# Mutating a helical minibinder against a bacterial sulfotransferase

A tryptophan on a loop marks one edge of this site on a sulfotransferase from Gammaproteobacteria. Beside it, helices present a hydrophobic surface rich in leucine and phenylalanine, along with a second tryptophan and several arginines.

Target sequence: MAGMVPTGGSRDCLRPASGGSAPVSPPRVQFVIGGVQKGGTTALARYMAQHPDVRLPHGKEAHVFDAPSFDESWDVARVDAAYAPHFAGQPPGGVHGDATPIYMLHPLLVERIARYNPQMRWILLLRDPAERAISHFNMERRRGLEHWPLLPALLLERFRLSGHGDDFSDRSPLRTYSYRLRGDYVRQLDAIHAHFPAAQVKLLRSDRLRRAPQSCLEEIFDFLGLPPPRSPIDVAPVFEGGYRAPGPLLSGFVRWLFRRERRELARRYGIRF

Starting binder, 66 residues in three helices: MEKKILKKLKKVMKFLSPEDEDKLAKKLAEYASKGPPWPEMSEKQKEEFYEELLKIGEELEKEAKE

Here is the predicted structure of the unmutated complex.
């Protein structure tokens, strides 16, 4: 049997396929909120899920492409099948996404996504990389996975990650201790743009989402080819757990560690932290 | 102890380029690779780590000020 995907104008490129006489195929994921961890992706996913035409995985993060069980031989249909349980019980149709913030981190994951859907749209929330690193560190302390003080954890990160550059196992050093690595935005954006044109990548500042969530959502829905929602979206802040900010001296040192990154991000992408 | 090292290092930081940042990280990782991970360090080893950090920073400052 064959389902035919409508190939209408650009406004319909993200619409679900319509099967004529055949059963509806599993949904195809059409966008990722692919980063950055600690950049507000939970809040964004919660806001976007209120749009009647947006479908997100149960629990927001499907972890399909970064799963240790991911098989490089999987074709598109097999990846669709891996996604299908994550959307179980949701209404048919709509635009399907995945809010897994590790996806931007590693070029292997970007390559897997490109093979799956070369039309994939990326939504990326970028946060001051020093602030992101500190937030990440405090999250791992609250989880009981980080026992080092902040300064050694940042200075010796390369050492802790050594031999684990492709280790996606649960709680691996790559997932847990990548405080600086995840803040290396220019390298990650370059890897994405090796596969995806700029028109398929929406960059937003995390502080803008916090200060002006409605305008951010308007841009995101337009980016996805969706009309404004009929009902207002509840943009109440999403609490992510508190932590004590480091004192000014330690905070200044953490910002200094990202001096090159901030300069290159501003030069290459026009984004200033 | 950490605060004392950071105060001294702050004075050095204004002379360090981003390339010096890479050098500092590489030298410190090389030093640390010769010993146990942080939770297994004695208090003396932790002190020596911070002293080495400052030593590397000061060496890079001298090179930068030439």
């Amino acid at each position: 049997m064959a389902g035919m995907v409508p190939t209408g104008g650009s406004r319909d490129c993200l619409r679900p396929a319509s099967g004529g006489s055949a059963p509806v195929s599993p949904p195809r994921v059409q966008f990722v909120i692919g980063g950055v961890q600690k950049g507000g992706t939970t809040a964004l996913a919660r806001y976007m899920a209120q749009h009647p035409d947006v479908r997100l995985p149960h629990g927001k993060e499907a972890h399909v492409f970064d799963a240790p069980s991911f098989d490089e031989s999987w074709d598109v249909a097999r990846v669709d099948a891996a996604y299908a349980p994550h959307f179980a019980g949701q209404p048919p149709g709509g635009v399907h996404g995945d809010a897994t913030p590790i996806y931007m981190l590693h070029p292997l994951l970007v390559e897997r996504i490109a093979r799956y859907n070369p039309q994939m749209r990326w939504i990326l929330l970028l946060r001051d990389p020093a602030e992101r690193a500190i937030s990440h560190f405090n999250m791992e302390r609250r989880r009981g996975l980080e026992h080092w003080p902040l300064l050694p954890a940042l200075l010796l990160e390369r050492f802790r990650l050594s031999g684990h550059g492709d280790d996606f196992s649960d709680r691996s050093p790559l997932r847990t201790y990548s405080y600086r690595l995840r803040g290396d935005y220019v390298r990650q954006l370059d890897a994405i743009h090796a596969h995806f044109p700029a028109a398929q990548v929406k960059l937003l500042r995390s502080d803008r989402l916090r200060r002006a969530p409605q305008s951010c959502l308007e841009e995101i829905f337009d980016f996805l080819g969706l009309p404004p929602p009929r009902s207002p979206i509840d943009v109440a802040p999403v609490f992510e757990g508190g932590y004590r900010a480091p004192g000014p001296l330690l905070s200044g040192f953490v910002r200094w560690l990202f001096r090159r990154e901030r300069r290159e991000l501003a030069r290459r992408y026009g984004i200033r932290f | 102890m950490e605060k004392k090292i950071l105060k001294k290092l702050k004075k050095v930081m204004k002379f360090l380029s981003p390339e010096d940042e890479d050098k500092l990280a590489k030298k410190l990782a090389e030093y640390a690779s010769k010993g146990p991970p942080w939770p297994e360090m004695s208090e003396k080893q932790k002190e020596e780590f911070y002293e080495e950090l400052l030593k590397i920073g000061e060496e890079l400052e001298k090179e930068a000020k030439e």

All structures and outcomes here are computed, and none has been checked by experiment.

At the start, binder helix 1 lies against the target's Leu249, Phe253 and Trp256. Helix 2 runs from Arg260 to Phe159, the following loop covers Trp148, and helix 3 meets Leu155 and Leu156. Each variant is compared with the template, meaning the best design so far. Residues numbered above 100 belong to the target, and all others mentioned belong to the binder.

## 1. Leu6→Ile + Lys14→Glu + Leu16→Phe

With Leu6→Ile + Lys14→Glu + Leu16→Phe, predicted affinity increases greatly. In helix 1, Ile6 keeps leucine's contacts with the target's Leu249, Leu250 and Phe253 but leaves Leu151. Glu14 grazes Trp256, where lysine had no lasting contact. In the loop, position 16 comes off Trp256, and its backbone hydrogen bond moves from Arg259 to Arg260.

The binder's Lys3 and Lys10 join the interface, while Met13, Glu21 and Leu28 give up some packing. This suggests that helix 1 settles differently, though no single mutation can take the credit. All three are carried forward.

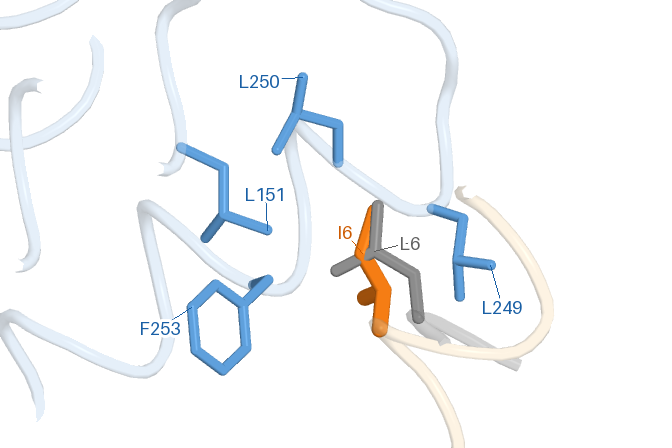
Leu6→Ile beside Leu151, Leu249, Leu250 and Phe253, with the old side chain gray, the new one orange and target residues blue. Here and below, any dashes link polar atoms that lie close in one sampled model; the discussion ignores those that don't recur across predictions.

## 2. Met13→Gly + Pro39→Leu + Phe49→Arg

The modelled interface deteriorates severely with Met13→Gly + Pro39→Leu + Phe49→Arg. In the template, Met13 rests on the target's Trp256, Pro39 on Trp148, and Phe49 on Pro152 and Leu156. The variant cannot be placed reliably, so any explanation is an inference: glycine may loosen helix 1, leucine frees a constrained loop, and arginine brings charge to a nonpolar patch.

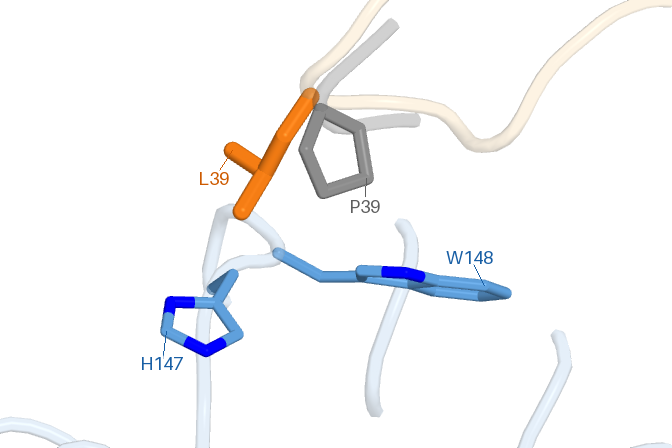
Pro39→Leu near the target's His147 and Trp148, with the variant overlaid on the template's pose.

## 3. Lys10→Ser + Phe16→Tyr + Phe49→Tyr

Lys10→Ser + Phe16→Tyr + Phe49→Tyr is predicted to be very harmful, and no dependable bound arrangement emerges. Lys10 in helix 1 normally lies across the target's Phe253 and Trp256, probably using a hydrocarbon stem that serine lacks. The tyrosines add hydroxyls to the loop by Arg260 and to the helix 3 face on Pro152 and Leu156. A hydroxyl buried without a partner could be costly.

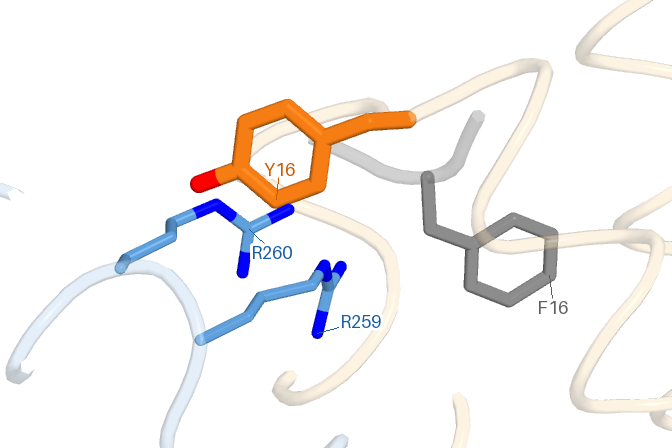
Phe16→Tyr near the target's Arg259 and Arg260, with the variant superimposed on the template's pose.

## 4. Phe16→Gln + Trp38→Leu + Tyr50→Met

The variant carrying Phe16→Gln + Trp38→Leu + Tyr50→Met is far inferior by the score, and its position on the target is uncertain. In the template, Phe16 has its backbone bond to Arg260, loop residue Trp38 covers Trp148, Pro149 and Pro152, and Tyr50 meets Leu151. Aromatic rings stack well on proline and tryptophan, so losing Trp38 is a plausible cause, although the other mutations may matter as much.

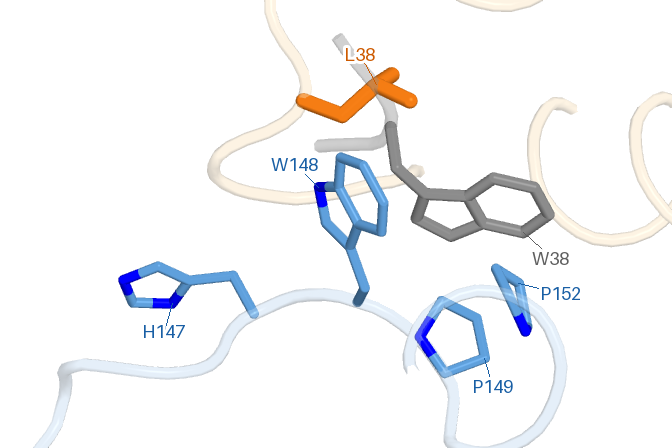
Trp38→Leu with the target's His147, Trp148, Pro149 and Pro152.

## 5. Ser17→Asp

Ser17→Asp alone sharply decreases predicted affinity. Both side chains only brush the target's Arg260 from the loop after helix 1, and the added carboxylate forms no salt bridge. Meanwhile, the binder's Pro18 leaves Arg260 and Phe49 leaves Leu156. Serine may help set the turn into helix 2, which would explain effects at a distance.

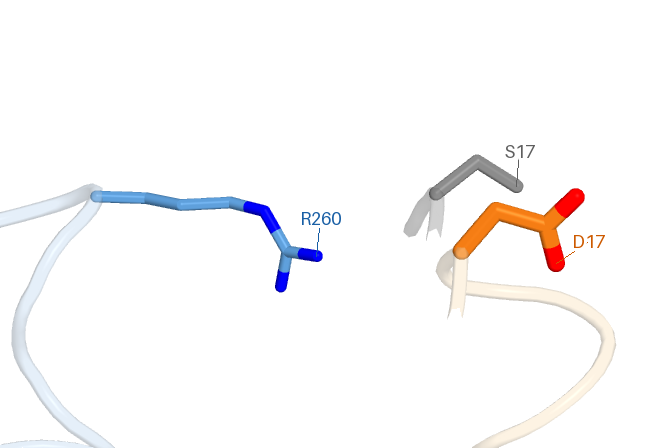
Ser17→Asp next to the target's Arg260.

## 6. Ala29→Leu

With Ala29→Leu, the design is predicted to bind worse. Alanine in helix 2 sits against the target's Phe159, whereas the larger leucine only skims Phe159 and Leu156. The binder's Phe49 trades Leu156 for Trp148, Ile6 loses Leu250, and Trp38 loses Pro152. The extra bulk seems to nudge the binder out of a close fit.

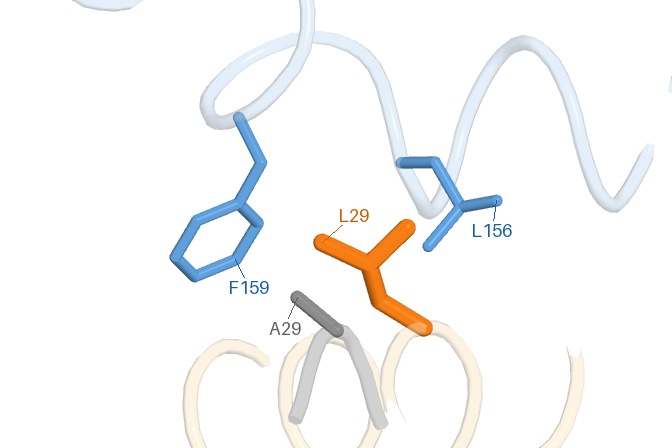
Ala29→Leu beside the target's Leu156 and Phe159.

## 7. Glu14→Asp + Phe16→Leu + Tyr31→Trp

By the score, Glu14→Asp + Phe16→Leu + Tyr31→Trp is inferior to the template. Asp14 lies more firmly against the target's Trp256 than glutamate does, and Leu16 keeps the backbone bond to Arg260. Position 31 in helix 2 makes no persistent contact with either ring. These contacts do not explain the decline.

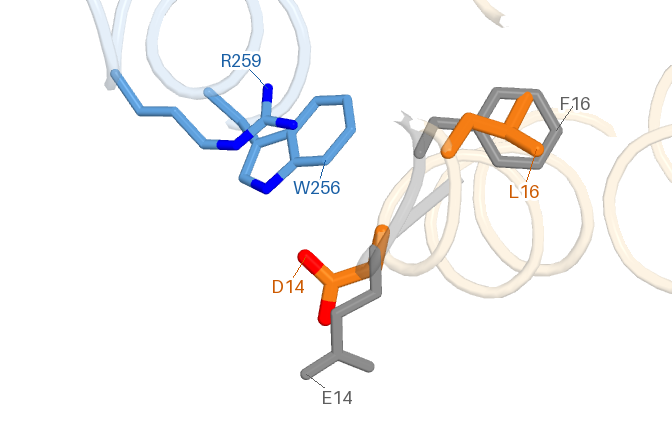
Phe16→Leu and Glu14→Asp with the target's Trp256 and Arg259.

## 8. Phe16→Val + Glu21→Lys + Leu28→Phe

Phe16→Val + Glu21→Lys + Leu28→Phe makes the modelled interface much worse, leaving no trustworthy placement. The template's Glu21, in helix 2, forms salt bridges with the target's Arg259 and Arg260, so lysine probably turns attraction into repulsion. Phenylalanine may also crowd the spot where Leu28 meets Leu156, and branched valine could alter the loop that bonds to Arg260.

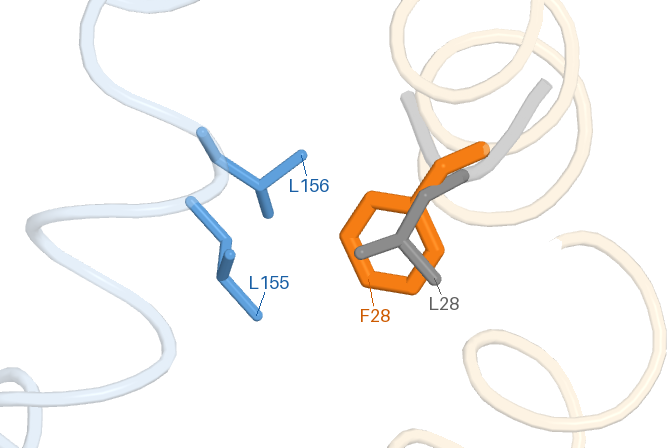
Leu28→Phe by the target's Leu155 and Leu156, with the variant placed in the template's pose.

## 9. Ile6→Leu + Met13→Phe + Glu14→Asn

After Ile6→Leu + Met13→Phe + Glu14→Asn, predicted affinity falls steeply, and the binding mode is unresolved. All three sit in helix 1, where Ile6 meets the target's Leu249, Leu250 and Phe253, Met13 leans on Trp256, and Glu14 grazes the same ring. A rigid phenylalanine may fit less readily than flexible methionine, but its effect is not isolated.

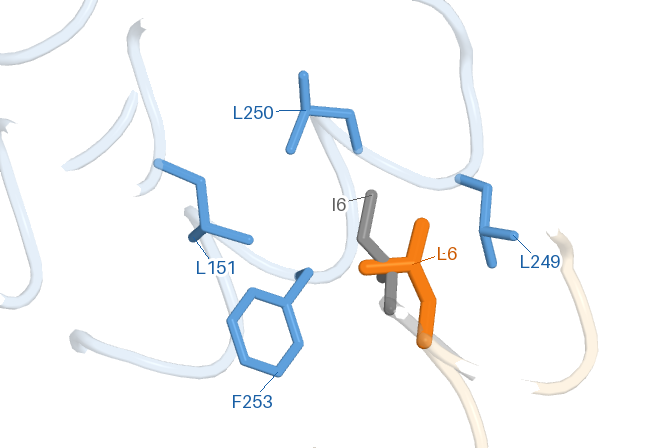
Ile6→Leu among the target's Leu151, Leu249, Leu250 and Phe253.

## 10. Ser17→Leu

Ser17→Leu is predicted to be strongly harmful. Serine's light touch on the target's Arg260 disappears. Farther away, the binder's Trp38 comes off Pro149 and Pro152, while Lys46 picks up Pro149. Since charged and hydrophobic replacements both disturb distant contacts, serine's likely role is to shape its loop.

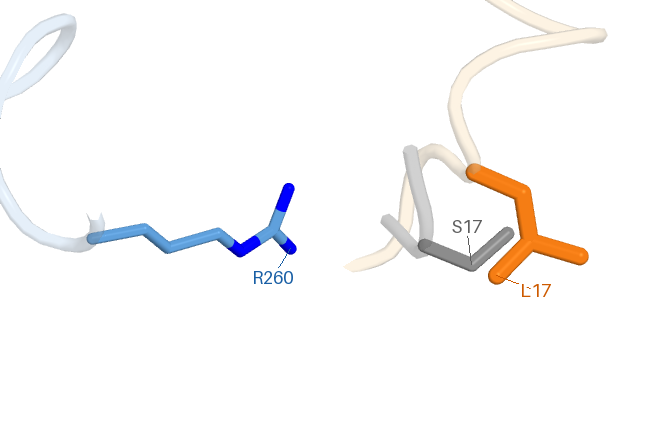
Ser17→Leu near the target's Arg260.

## 11. Ile6→Tyr + Lys7→Arg + Phe49→Tyr

The combination Ile6→Tyr + Lys7→Arg + Phe49→Tyr is predicted to bind far worse and yields no convincing complex. Tyrosine may be too large for Ile6's place among the target's Leu249, Leu250 and Phe253, while arginine changes a neighbour that rests on Leu249. Tyr49 again adds a hydroxyl near Pro152 and Leu156. It also appears in variant 3, but never alone, so it remains only a suspect.

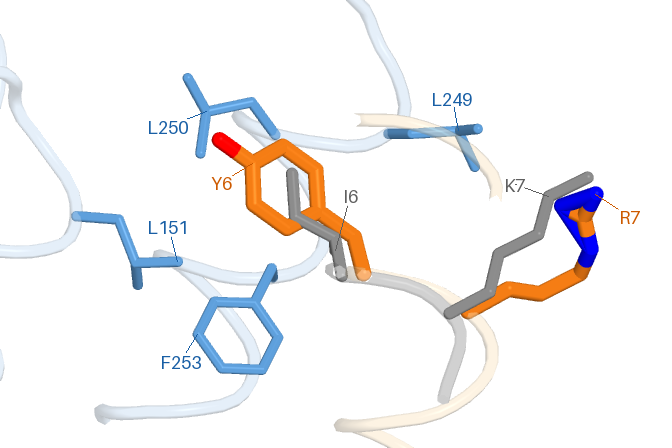
Ile6→Tyr and Lys7→Arg with the target's Leu151, Leu249, Leu250 and Phe253.

## 12. Tyr50→Ile

Tyr50→Ile by itself causes a large deterioration of the modelled interface, and the binder no longer docks with any certainty. The template's Tyr50 reaches from helix 3 to the target's Leu151. Isoleucine is hydrophobic but shorter and branched near the backbone, so the ring's reach, or its support for the binder's own fold, probably matters.

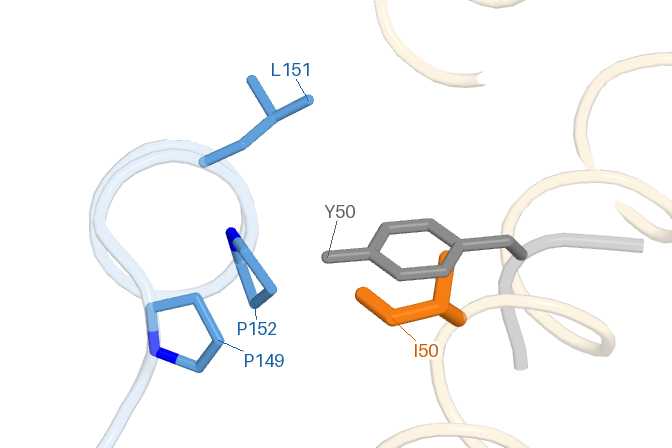
Tyr50→Ile beside the target's Pro149, Leu151 and Pro152.

## 13. Asp22→Thr

With Asp22→Thr, the modelled interface improves greatly. Aspartate in helix 2 forms a salt bridge with the target's Arg158, which threonine hardly touches. The binder's Glu21 also loses its bridges to Arg259 and Arg260, and Pro18 leaves Arg260. In return, Met13 reaches Leu155, Ala25 meets Leu156, and Glu14 gains a backbone hydrogen bond to Arg259.

A reasonable reading is that releasing the charge pair lets the binder settle onto the leucines. Exposed salt bridges compete with water and can be worth less than buried nonpolar surface. Thr22 joins the template.

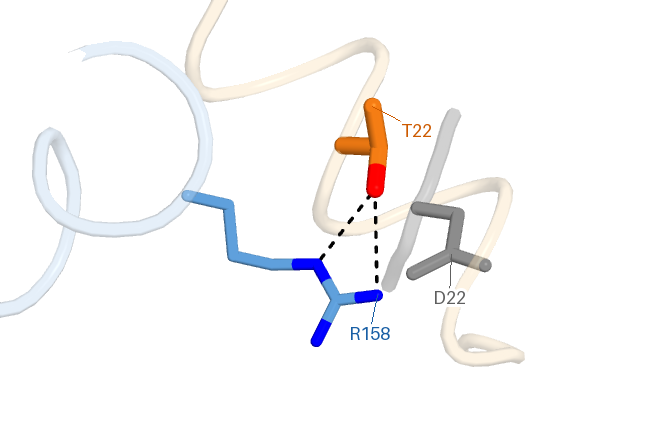
Asp22→Thr next to the target's Arg158.

## 14. Ile6→Leu + Glu14→Lys + Phe16→Tyr

Ile6→Leu + Glu14→Lys + Phe16→Tyr scores far below the new template, with no reliable bound structure. Leucine changes the shape presented to the target's Leu249, Leu250 and Phe253. In the template, Glu14 makes backbone bonds to Arg259 and Arg260, and Phe16 to Arg260. Lysine may be repelled by those arginines, though the three effects cannot be separated.

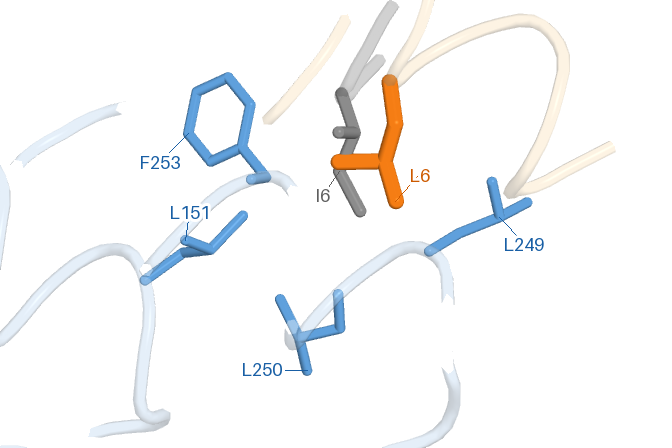
Ile6→Leu facing the target's Leu151, Leu249, Leu250 and Phe253.

## 15. Phe15→Leu + Phe16→Leu + Lys26→Glu

For Phe15→Leu + Phe16→Leu + Lys26→Glu, predicted affinity decreases sharply, and the variant's contacts cannot be assigned. The template's Phe15 brushes the target's Arg260 beside Phe16's backbone bond, and Lys26 in helix 2 lies on Phe159. Removing both rings may reshape the loop, while glutamate offers an aromatic face less hydrocarbon and a less suitable charge than lysine.

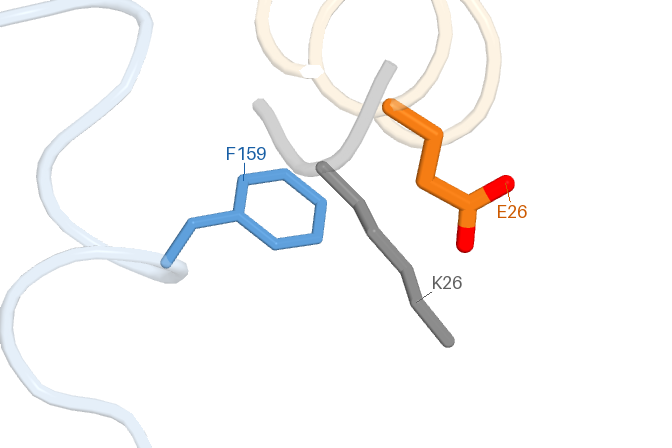
Lys26→Glu beside the target's Phe159.

## 16. Glu21→Asn

Glu21→Asn is predicted to bind much worse, and no clear docking position remains. In the current template, Glu21 lies against the target's Arg158 and forms a salt bridge with Arg180. Asparagine is shorter and neutral. Together with the lysine in variant 8, this suggests that negative charge with enough reach matters here.

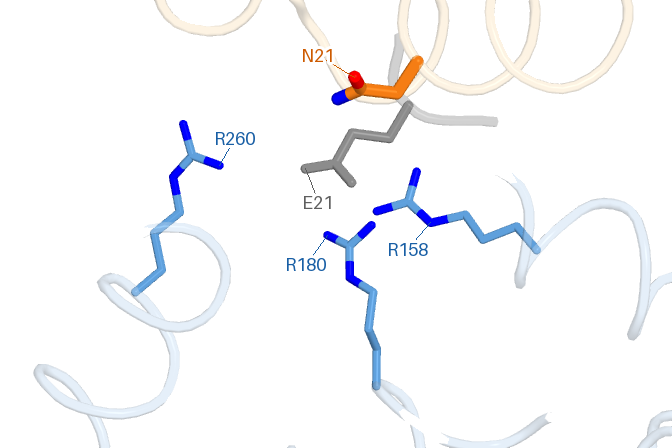
Glu21→Asn with the target's Arg158, Arg180 and Arg260.

## The resulting design

The best design is variant 13, which carries Leu6→Ile + Lys14→Glu + Leu16→Phe + Asp22→Thr. It is predicted to bind far better than the start, and its interface is modelled with confidence.

Final sequence: MEKKIIKKLKKVMEFFSPEDETKLAKKLAEYASKGPPWPEMSEKQKEEFYEELLKIGEELEKEAKE

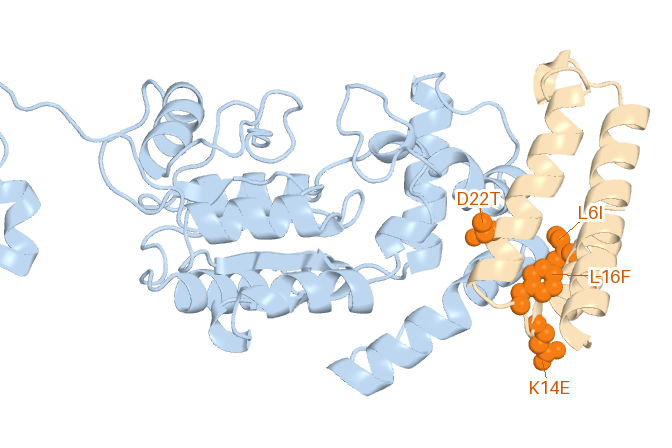
The whole final complex, with the target pale blue, the binder pale orange and side chains that differ from the start as orange spheres.

## What this target wants from a binder

The predictions favor closely fitted nonpolar packing. On binder helix 1, that means Ile6 against the target's Leu249, Leu250 and Phe253, with the long, flexible Lys10 and Met13 over Trp256. On helix 2, small Ala25 and Ala29, together with Lys26 and Leu28, cover Leu156 and Phe159. Aromatic Trp38, Phe49 and Tyr50 surround the target's Trp148 and nearby prolines. Single mutations support a small residue at 29 and a ring at 50, while the rest is inferred from contacts and combined changes.

Near the target's arginines, the predictions favor selectively placed charge: glutamate at 21, but neutral threonine at 22 and serine at 17. Glu14 and Phe16 take part in backbone hydrogen bonds there, although their benefit is seen only together with Ile6. The changes to avoid, by these predictions, are adding bulk at 29, removing interface rings, neutralizing or reversing Glu21, and placing an acid beside an arginine merely because it is close.